# Fitting a helical minibinder to a pentacotripeptide-repeat surface

This site poses a problem of mixed chemistry: aromatic and aliphatic side chains lie among arginines and acidic residues, so a binder must cover a greasy surface without stranding nearby charges away from water. The target is the pentacotripeptide-repeat region of a PRORP domain-containing protein from Selaginella moellendorffii.

Target sequence: MIAAYARFGHVTLAFESFREFVLQGGLADDVTFINLISACSHAGKLREAWDYFMLMRGEFAIDPVRQHYVCIVDLLSRSGRLVEAAELLKSMPFVPDVISWTNFLSACGAYSNLELASEALYQVSELEEECSAAYILLANIFASAGRLDDAERVRKEMADKGLKAVTESSFIWLRKQEQTERLT

The 93-residue starting binder: SESKEDAYFGAGYAIERADHAKERAKDIDDDSDDNKKRKKAINEYADKAKKRAKKVIKDLDDADDDEDVIDKLYTKAFLAFHPVVLAERELRR

In silico complex, binder last:
């Protein structure tokens, strides 16, 4: 019930279902809060997402898992709170995966934060040797911002590391990661 | 406003939990380098949480009813709570 409403961005119904579940003696777990925080993330409800995260830890004594943080990071990123998103990525008690940093990189581009976008590329390159997709994304972000010299510098750095331009396997890998995150 | 009250509560809650974590850290024996590192980490996380939360409270005291300012302060109150999570994680090790 809560998971179905969360997938469709029905924050109010997810909250009402959670309240009824707890009042009837149901036991909330980490998945319950993943669904609630995910619903807040899809609806852009920043305050509600914080409230659920604090409630989960403070009143239910449930340790956050990676997905709780990922939902919050994605919400912060889409809301333009990029400094805060970067802090969570760097301080959460899980090693962020390439998808998390790449999604953050995209958000930095959307909000024209080129410094944080460059840091995100650095973090991707520390996690994976085959990171040409992130280099191309940053170069395109610089080019779209009219920073053509920086775009060329990024492409040169990619070439100097022996990374090739976008391949079919890069697209397939990214699509597989997107499918996995939607299903969790 | 209701938004300011919620931000005050979040920041105050972070301070309360940080203080509790520091008190529980006193129960950890100083008999190994690992335990000394755990106690140091707990205190550092708790101090970070309290510093951030106290600044949020001060900024809330000075804030108008500007909802954008209050929303940013609410986000900072949450970020003050995150070090509490880390401190409590160290306590359970």
């Amino acid at each position: 019930m809560i998971a179905a409403y969360a997938r469709f961005g029905h924050v109010t119904l997810a909250f009402e279902s959670f309240r009824e579940f707890v009042l009837q003696g149901g036991l909330a777990d980490d998945v319950t809060f993943i669904n609630l925080i995910s619903a807040c993330s899809h609806a852009g409800k920043l305050r509600e997402a914080w409230d659920y995260f604090m409630l989960m830890r403070g009143e239910f004594a449930i340790d956050p898992v990676r997905q709780h943080y990922v939902c919050i990071v994605d919400l912060l990123s889409r809301s333009g709170r990029l400094v805060e998103a970067a802090e969570l990525l760097k301080s959460m008690p899980f090693v962020p995966d390439v998808i998390s940093w790449t999604n953050f990189l995209s958000a930095c581009g959307a909000y024209s934060n080129l410094e944080l976008a460059s840091e995100a590329l650095y973090q991707v390159s520390e996690l994976e040797e085959e990171c040409s997709a992130a280099y191309i994304l940053l170069a395109n972000i610089f080019a779209s911002a009219g920073r053509l010299d920086d775009a060329e510098r990024v492409r040169k750095e990619m070439a100097d590391k022996g990374l090739k331009a976008v391949t079919e396997s890069s697209f397939i890998w990214l699509r597989k990661q997107e499918q996995t995150e939607r299903l969790t | 406003s209701e938004s300011k009250e919620d931000a005050y509560f979040g920041a105050g809650y972070a301070i309360e939990r940080a203080d509790h974590a520091k008190e529980r850290a006193k129960d950890i024996d100083d008999d190994s380098d690992d335990n000394k590192k755990r106690k140091k980490a707990i205190n550092e996380y708790a101090d970070k949480a309290k510093k951030r939360a106290k600044k949020v409270i001060k900024d809330l005291d000075d804030a108008d009813d500007d909802e954008d300012v209050i929303d940013k302060l609410y986000t900072k109150a949450f970020l003050a709570f995150h070090p509490v999570v880390l401190a409590e994680r160290e306590l359970r090790r």

Every structure and every verdict on binding here is computed rather than measured. Each candidate is built on the running best, initially the starting binder. Target residues are labelled as such; all others belong to the binder.

## The third helix and its neighbours

The first candidate combines Arg52→His and Tyr74→Asp, and the predicted consequence for complex formation is a large loss. On helix 2, His52 gives up a salt bridge to target Glu87. On helix 3, Tyr74 lies against target Arg47 and Trp50 and hydrogen-bonds to target Asp51; aspartate pairs with the arginine and still touches the tryptophan, but offers far less nonpolar surface. The binder shifts, and either mutation could be responsible. The starting design stays.

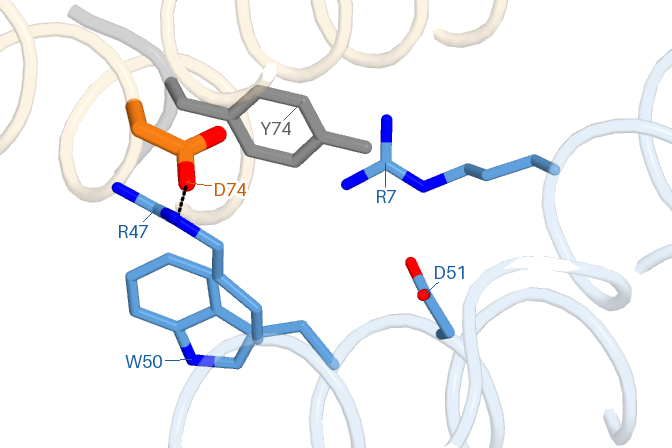
Tyr74→Asp, with the old side chain gray, the new one orange, and target Arg7, Arg47, Trp50 and Asp51 blue. Each close-up shows one of several predicted models, with close polar atoms joined by dashes; a bond that most other predictions lack is treated as absent in the text.

According to the prediction, the Ala14→Ile, Thr75→Ala and Val85→Ile variant binds better than the running best. Ile14 reaches from helix 1 to target Trp50, while Ile85 trades target Arg57 for target Phe53. Ala75 loses threonine's contact with target Trp50 and its hydrogen bond to target Arg81, resting against target Arg81 and Glu84. Added hydrophobic contact may outweigh the lost hydrogen bonding, though no single mutation can take the credit. All three carry forward.

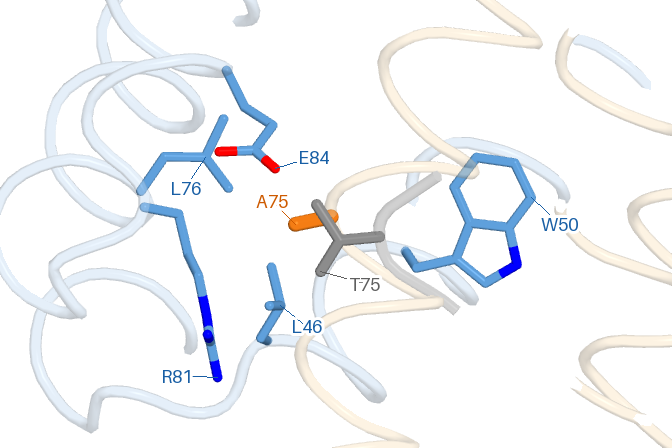
Thr75→Ala among target Leu46, Trp50, Leu76, Arg81 and Glu84.

Relative to the running best, Arg17→Gln with Lys72→Gln makes a better predicted binder. Gln17, on helix 1, removes a positive charge from beside target Arg57. Gln72, on helix 3, keeps lysine's contact with target Arg81 and adds hydrogen bonds to target Arg81 and Glu84. Both plausibly ease repulsion from the target's arginines, and both are kept.

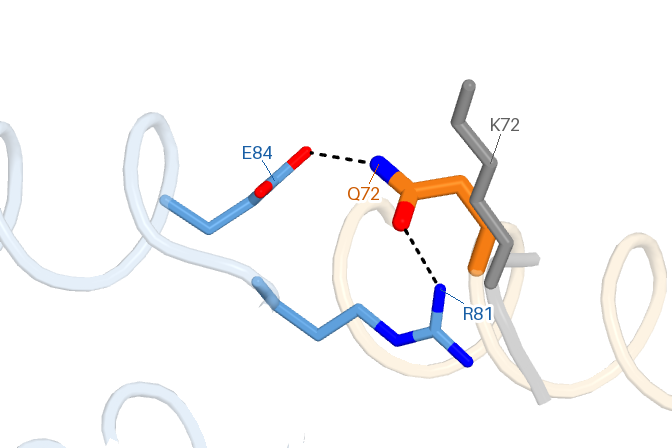
Lys72→Gln beside target Arg81 and Glu84.

## Around target Trp50 and Arg81

In the Phe78→His and Phe81→Met variant, the modelled interaction is greatly weakened. In the running best, Phe78 nestles among target Leu46, Ala49, Trp50, Phe53 and Ile72, while Phe81 covers target Trp50, Phe53, Met54 and Arg57. The variant cannot be placed reliably, so its contacts are unknown. Polar histidine probably suits that greasy pocket poorly, although methionine may contribute. Both phenylalanines stay.

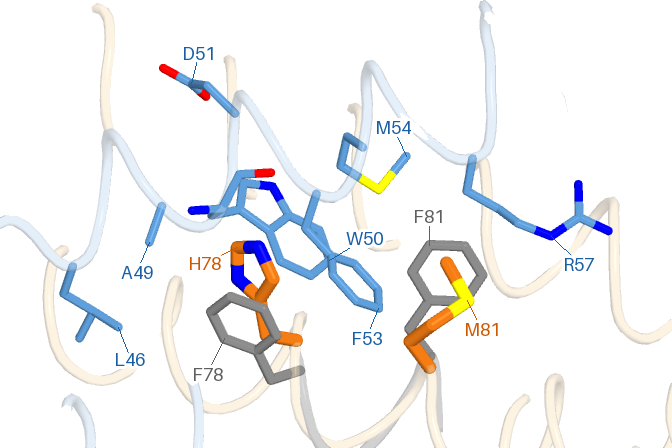
Phe78→His and Phe81→Met laid onto the earlier design's pose, near target Leu46, Trp50, Phe53 and Met54.

For Ser3→Asn, Ala75→Asp and Glu88→Met, the computed effect on binding is strongly unfavorable. No trustworthy arrangement emerges, leaving only the old contacts as clues. Ser3 merely grazes target Arg47, but Asp75 would put a negative charge against target Glu84, and Met88 cannot keep glutamate's salt bridge to target Arg57. The candidate is dropped.

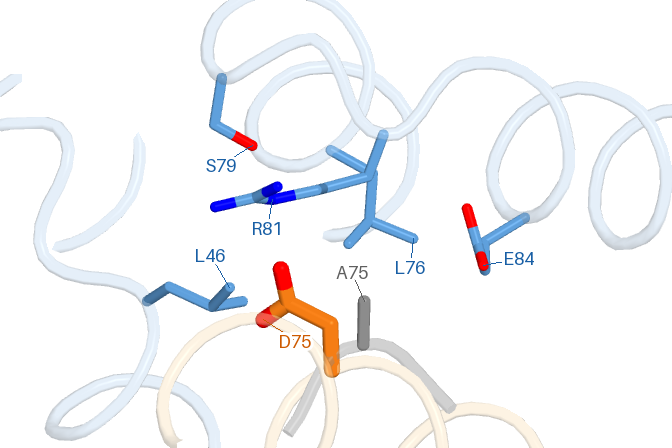
Ala75→Asp laid onto the earlier design's pose, near target Leu76, Arg81 and Glu84.

With Ala7→Leu on helix 1 and Val56→Ile on helix 2, the predicted consequence for complex formation is a gain. Ala7 only brushes target Trp50, and neither new side chain holds a steady target contact. Elsewhere, Ser3 gains a hydrogen bond to target Arg47 and Phe9 meets target Met54, while Asp6 loses contacts. The larger side chains may adjust the binder's own packing, but direct contacts do not explain the result. This becomes the running best.

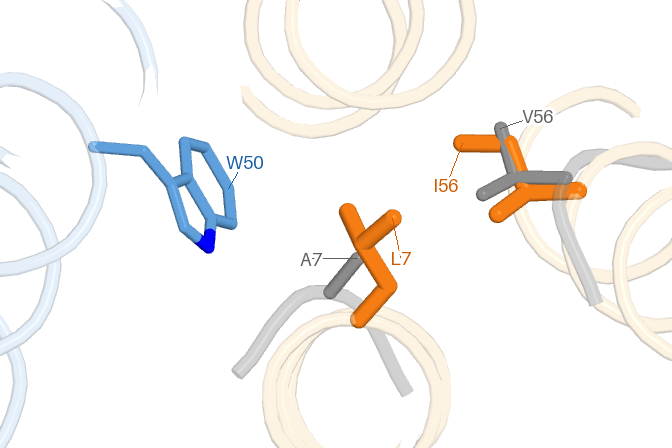
Ala7→Leu and Val56→Ile, shown with target Trp50.

The Asp71→Gln and Ala77→Lys variant is predicted to bind far worse than the running best. Gln71 loses aspartate's salt bridge to target Arg47 and only skims target Leu46 and Arg81. Lys77 touches target Trp50 as alanine does, but brings a long, charged side chain beside the ring. Either change could be costly, and neither is kept.

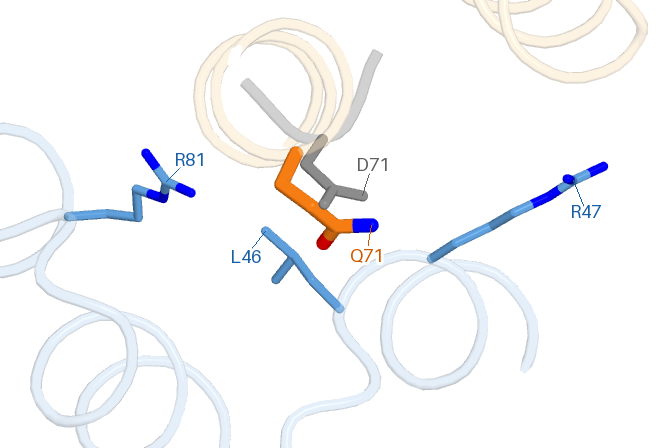
Asp71→Gln near target Leu46, Arg47 and Arg81.

Compared with the running best, Tyr74→Leu with Ala75→Lys makes a much poorer predicted binder. Tyr74 spans target Leu46, Arg47 and Trp50, which leucine may cover less fully, and lysine would probably crowd and repel target Arg81 where alanine fits. These are inferences, since the variant has no dependable placement. The running best stands.

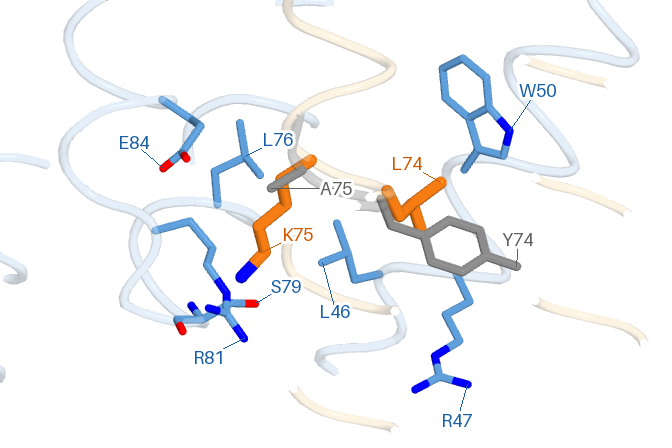
Tyr74→Leu and Ala75→Lys laid onto the earlier design's pose, near target Arg47, Trp50, Arg81 and Glu84.

## The polar margins and helix 1

In the Glu67→His and Arg92→Phe variant, the modelled interaction is roughly preserved. At opposite ends of helix 3, Glu67 pairs with target Arg47 and Arg92 with target Asp63; neither replacement makes a lasting contact. Asp71 also loses its bridge to target Arg47, while Glu2 gains one. These peripheral ion pairs seem dispensable or replaceable, perhaps because water competes for them. The candidate is not adopted.

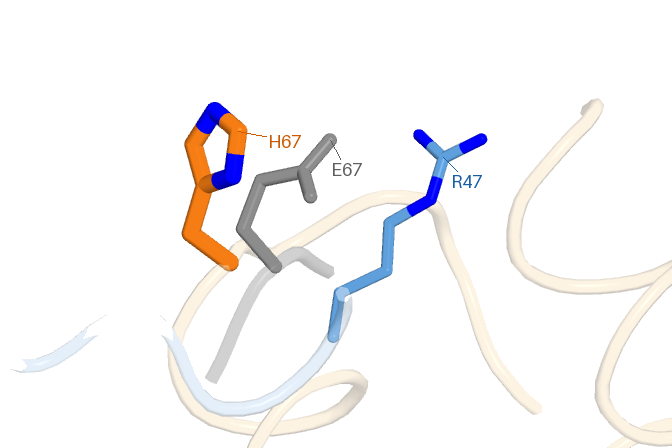
Glu67→His beside target Arg47.

For Ser3→Trp, His82→Tyr and Arg89→Ile, the expected effect on binding is unfavorable. Tyr82 retains histidine's packing but loses its hydrogen bonds to target Tyr69 and Ser91, suggesting that the larger ring misplaces its polar group. Ile89 still meets target Pro93. However, Trp3 loses serine's hydrogen bond to target Arg47, and the bridges from Glu67 and Asp71 to that arginine vanish, so the cause is not isolated. None is retained.

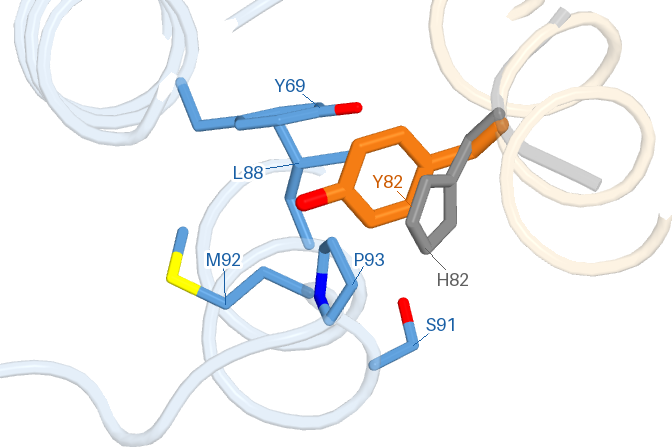
His82→Tyr among target Tyr69, Leu88, Ser91, Met92 and Pro93.

According to the prediction, the helix 1 variant Ser3→Leu, Asp6→Tyr and Tyr13→Arg binds worse than the running best. Leu3 touches target Arg47 without serine's hydrogen bond, and Tyr6 removes a like charge near target Asp51 but finds no partner. Arg13 keeps tyrosine's contact with target Met54 and loses target Gly58, while Phe9 leaves that methionine. Thinner packing and a positive charge near target Arg57 may both hurt. The candidate is discarded.

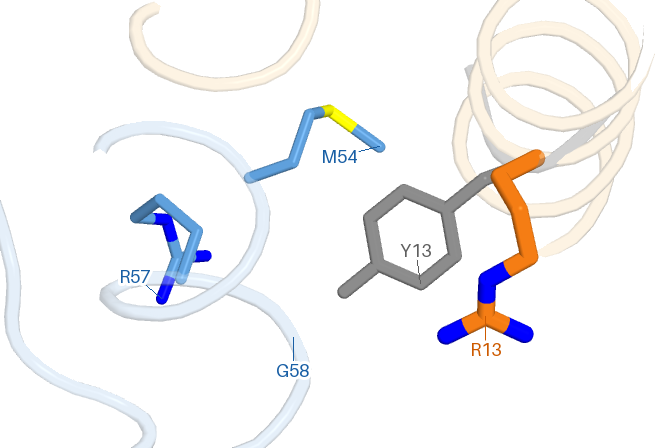
Tyr13→Arg near target Met54, Arg57 and Gly58.

## Along the contact face of helix 3

Relative to the running best, Ala77→Glu with Leu79→Met gives a poorer predicted binder. Glu77 adds a hydrogen bond to target Trp50, and Met79 keeps leucine's neighbours, target Glu84, Glu87 and Leu88. Yet Ala75 loses contact with target Arg81 and Glu84, and Phe9 with target Met54, so the longer side chains may disturb the binder's seating. An extra hydrogen bond does not guarantee a gain, and both mutations are left behind.

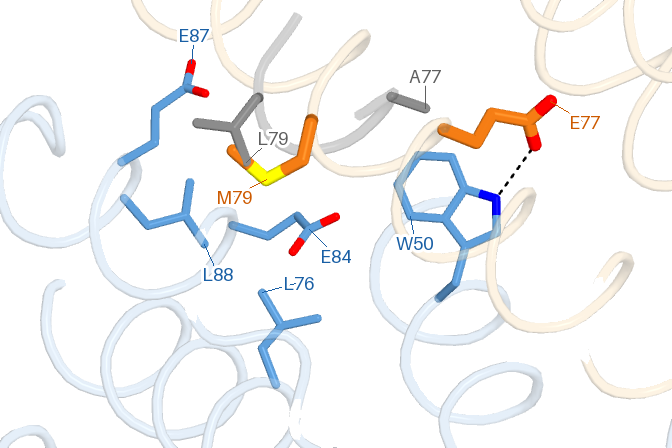
Leu79→Met and Ala77→Glu with target Trp50, Glu84, Glu87 and Leu88.

In the Asp71→Glu and Gln72→Lys variant, the computed interaction is about unchanged. The longer acid switches its salt bridge from target Arg47 to target Arg81 and touches target Leu46. Lys72 loses glutamine's hydrogen bonds and returns a positive charge beside target Arg81. The effects may cancel, or both may be small. The running best is retained.

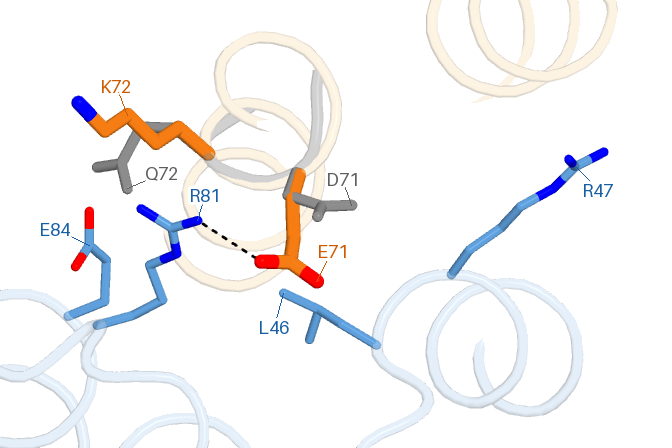
Asp71→Glu and Gln72→Lys with target Leu46, Arg47, Arg81 and Glu84.

For Ile14→Val, Tyr74→Phe and Leu86→Met, the predicted effect on binding is essentially null. Ile14 by now only grazes target Trp50, so valine has little to lose, and Met86 keeps leucine's contact with target Pro93. Phe74 covers target Leu46, Arg47 and Trp50 just as tyrosine does, suggesting that the ring matters more than the hydroxyl. Nothing carries forward.

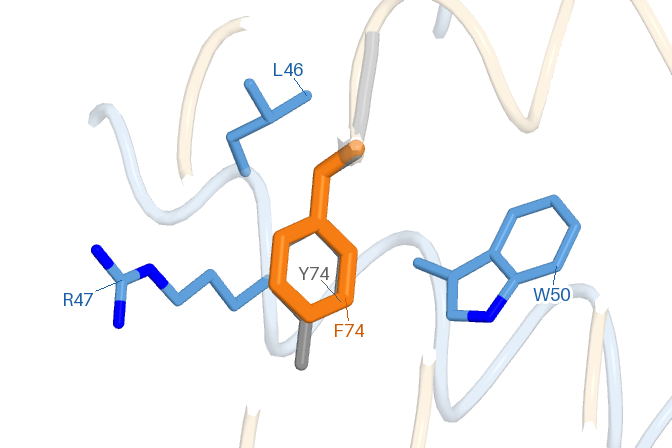
Tyr74→Phe against target Leu46, Arg47 and Trp50.

Phe81→Leu with Leu86→Val makes no appreciable difference to predicted complex formation. Leu81 loses target Met54 but still covers target Trp50, Phe53 and Arg57, so an aliphatic side chain appears sufficient. The shorter Val86 leaves target Pro93 and only brushes target Ser91. The running best remains in place.

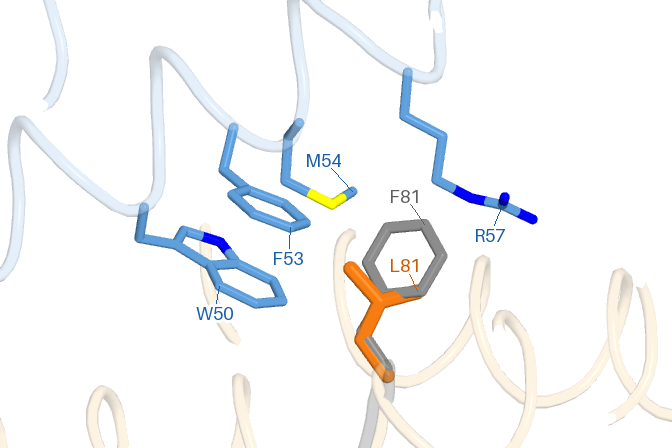
Phe81→Leu among target Trp50, Phe53, Met54 and Arg57.

## The whole interface

The overall best carries Ala7→Leu, Ala14→Ile, Arg17→Gln, Val56→Ile, Lys72→Gln, Thr75→Ala and Val85→Ile. It is predicted to bind far better than the start, with a confidently modelled interface.

Its sequence: SESKEDLYFGAGYIIEQADHAKERAKDIDDDSDDNKKRKKAINEYADKAKKRAKKIIKDLDDADDDEDVIDQLYAKAFLAFHPVILAERELRR

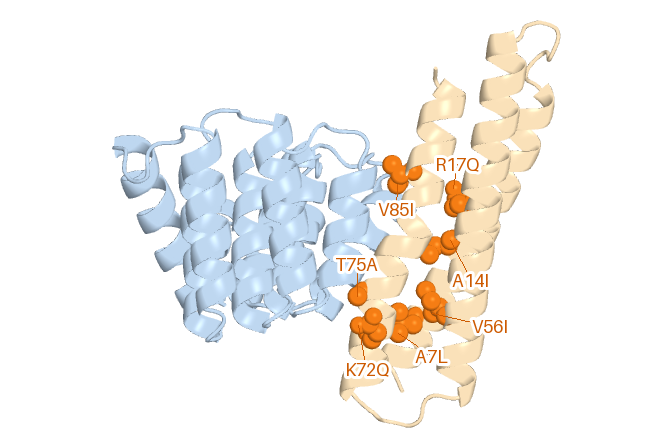
The whole final complex, with the target pale blue, the binder pale orange and side chains that differ from the start as orange spheres.

The predictions favor an interface carried by helix 3: an aromatic ring at binder position 74, phenylalanine at 78 and a large hydrophobe at 81, all gathered around target Trp50. Leu79 and Ile85 extend the packing, His82 supplies hydrogen bonds to target Tyr69 and Ser91, and Phe9 and Tyr13 cover target Met54 from helix 1.

They also favor alanine at 75 and 77, acids at 71 and 88 facing target arginines, and neutral glutamine at 17 and perhaps 72. Positions 67, 86 and 92 look tolerant. Because the mutations come in groups, each preference is an inference. On that basis, avoid charged replacements for the two alanines, polar side chains in the aromatic cluster, and added positive charge near target Arg57.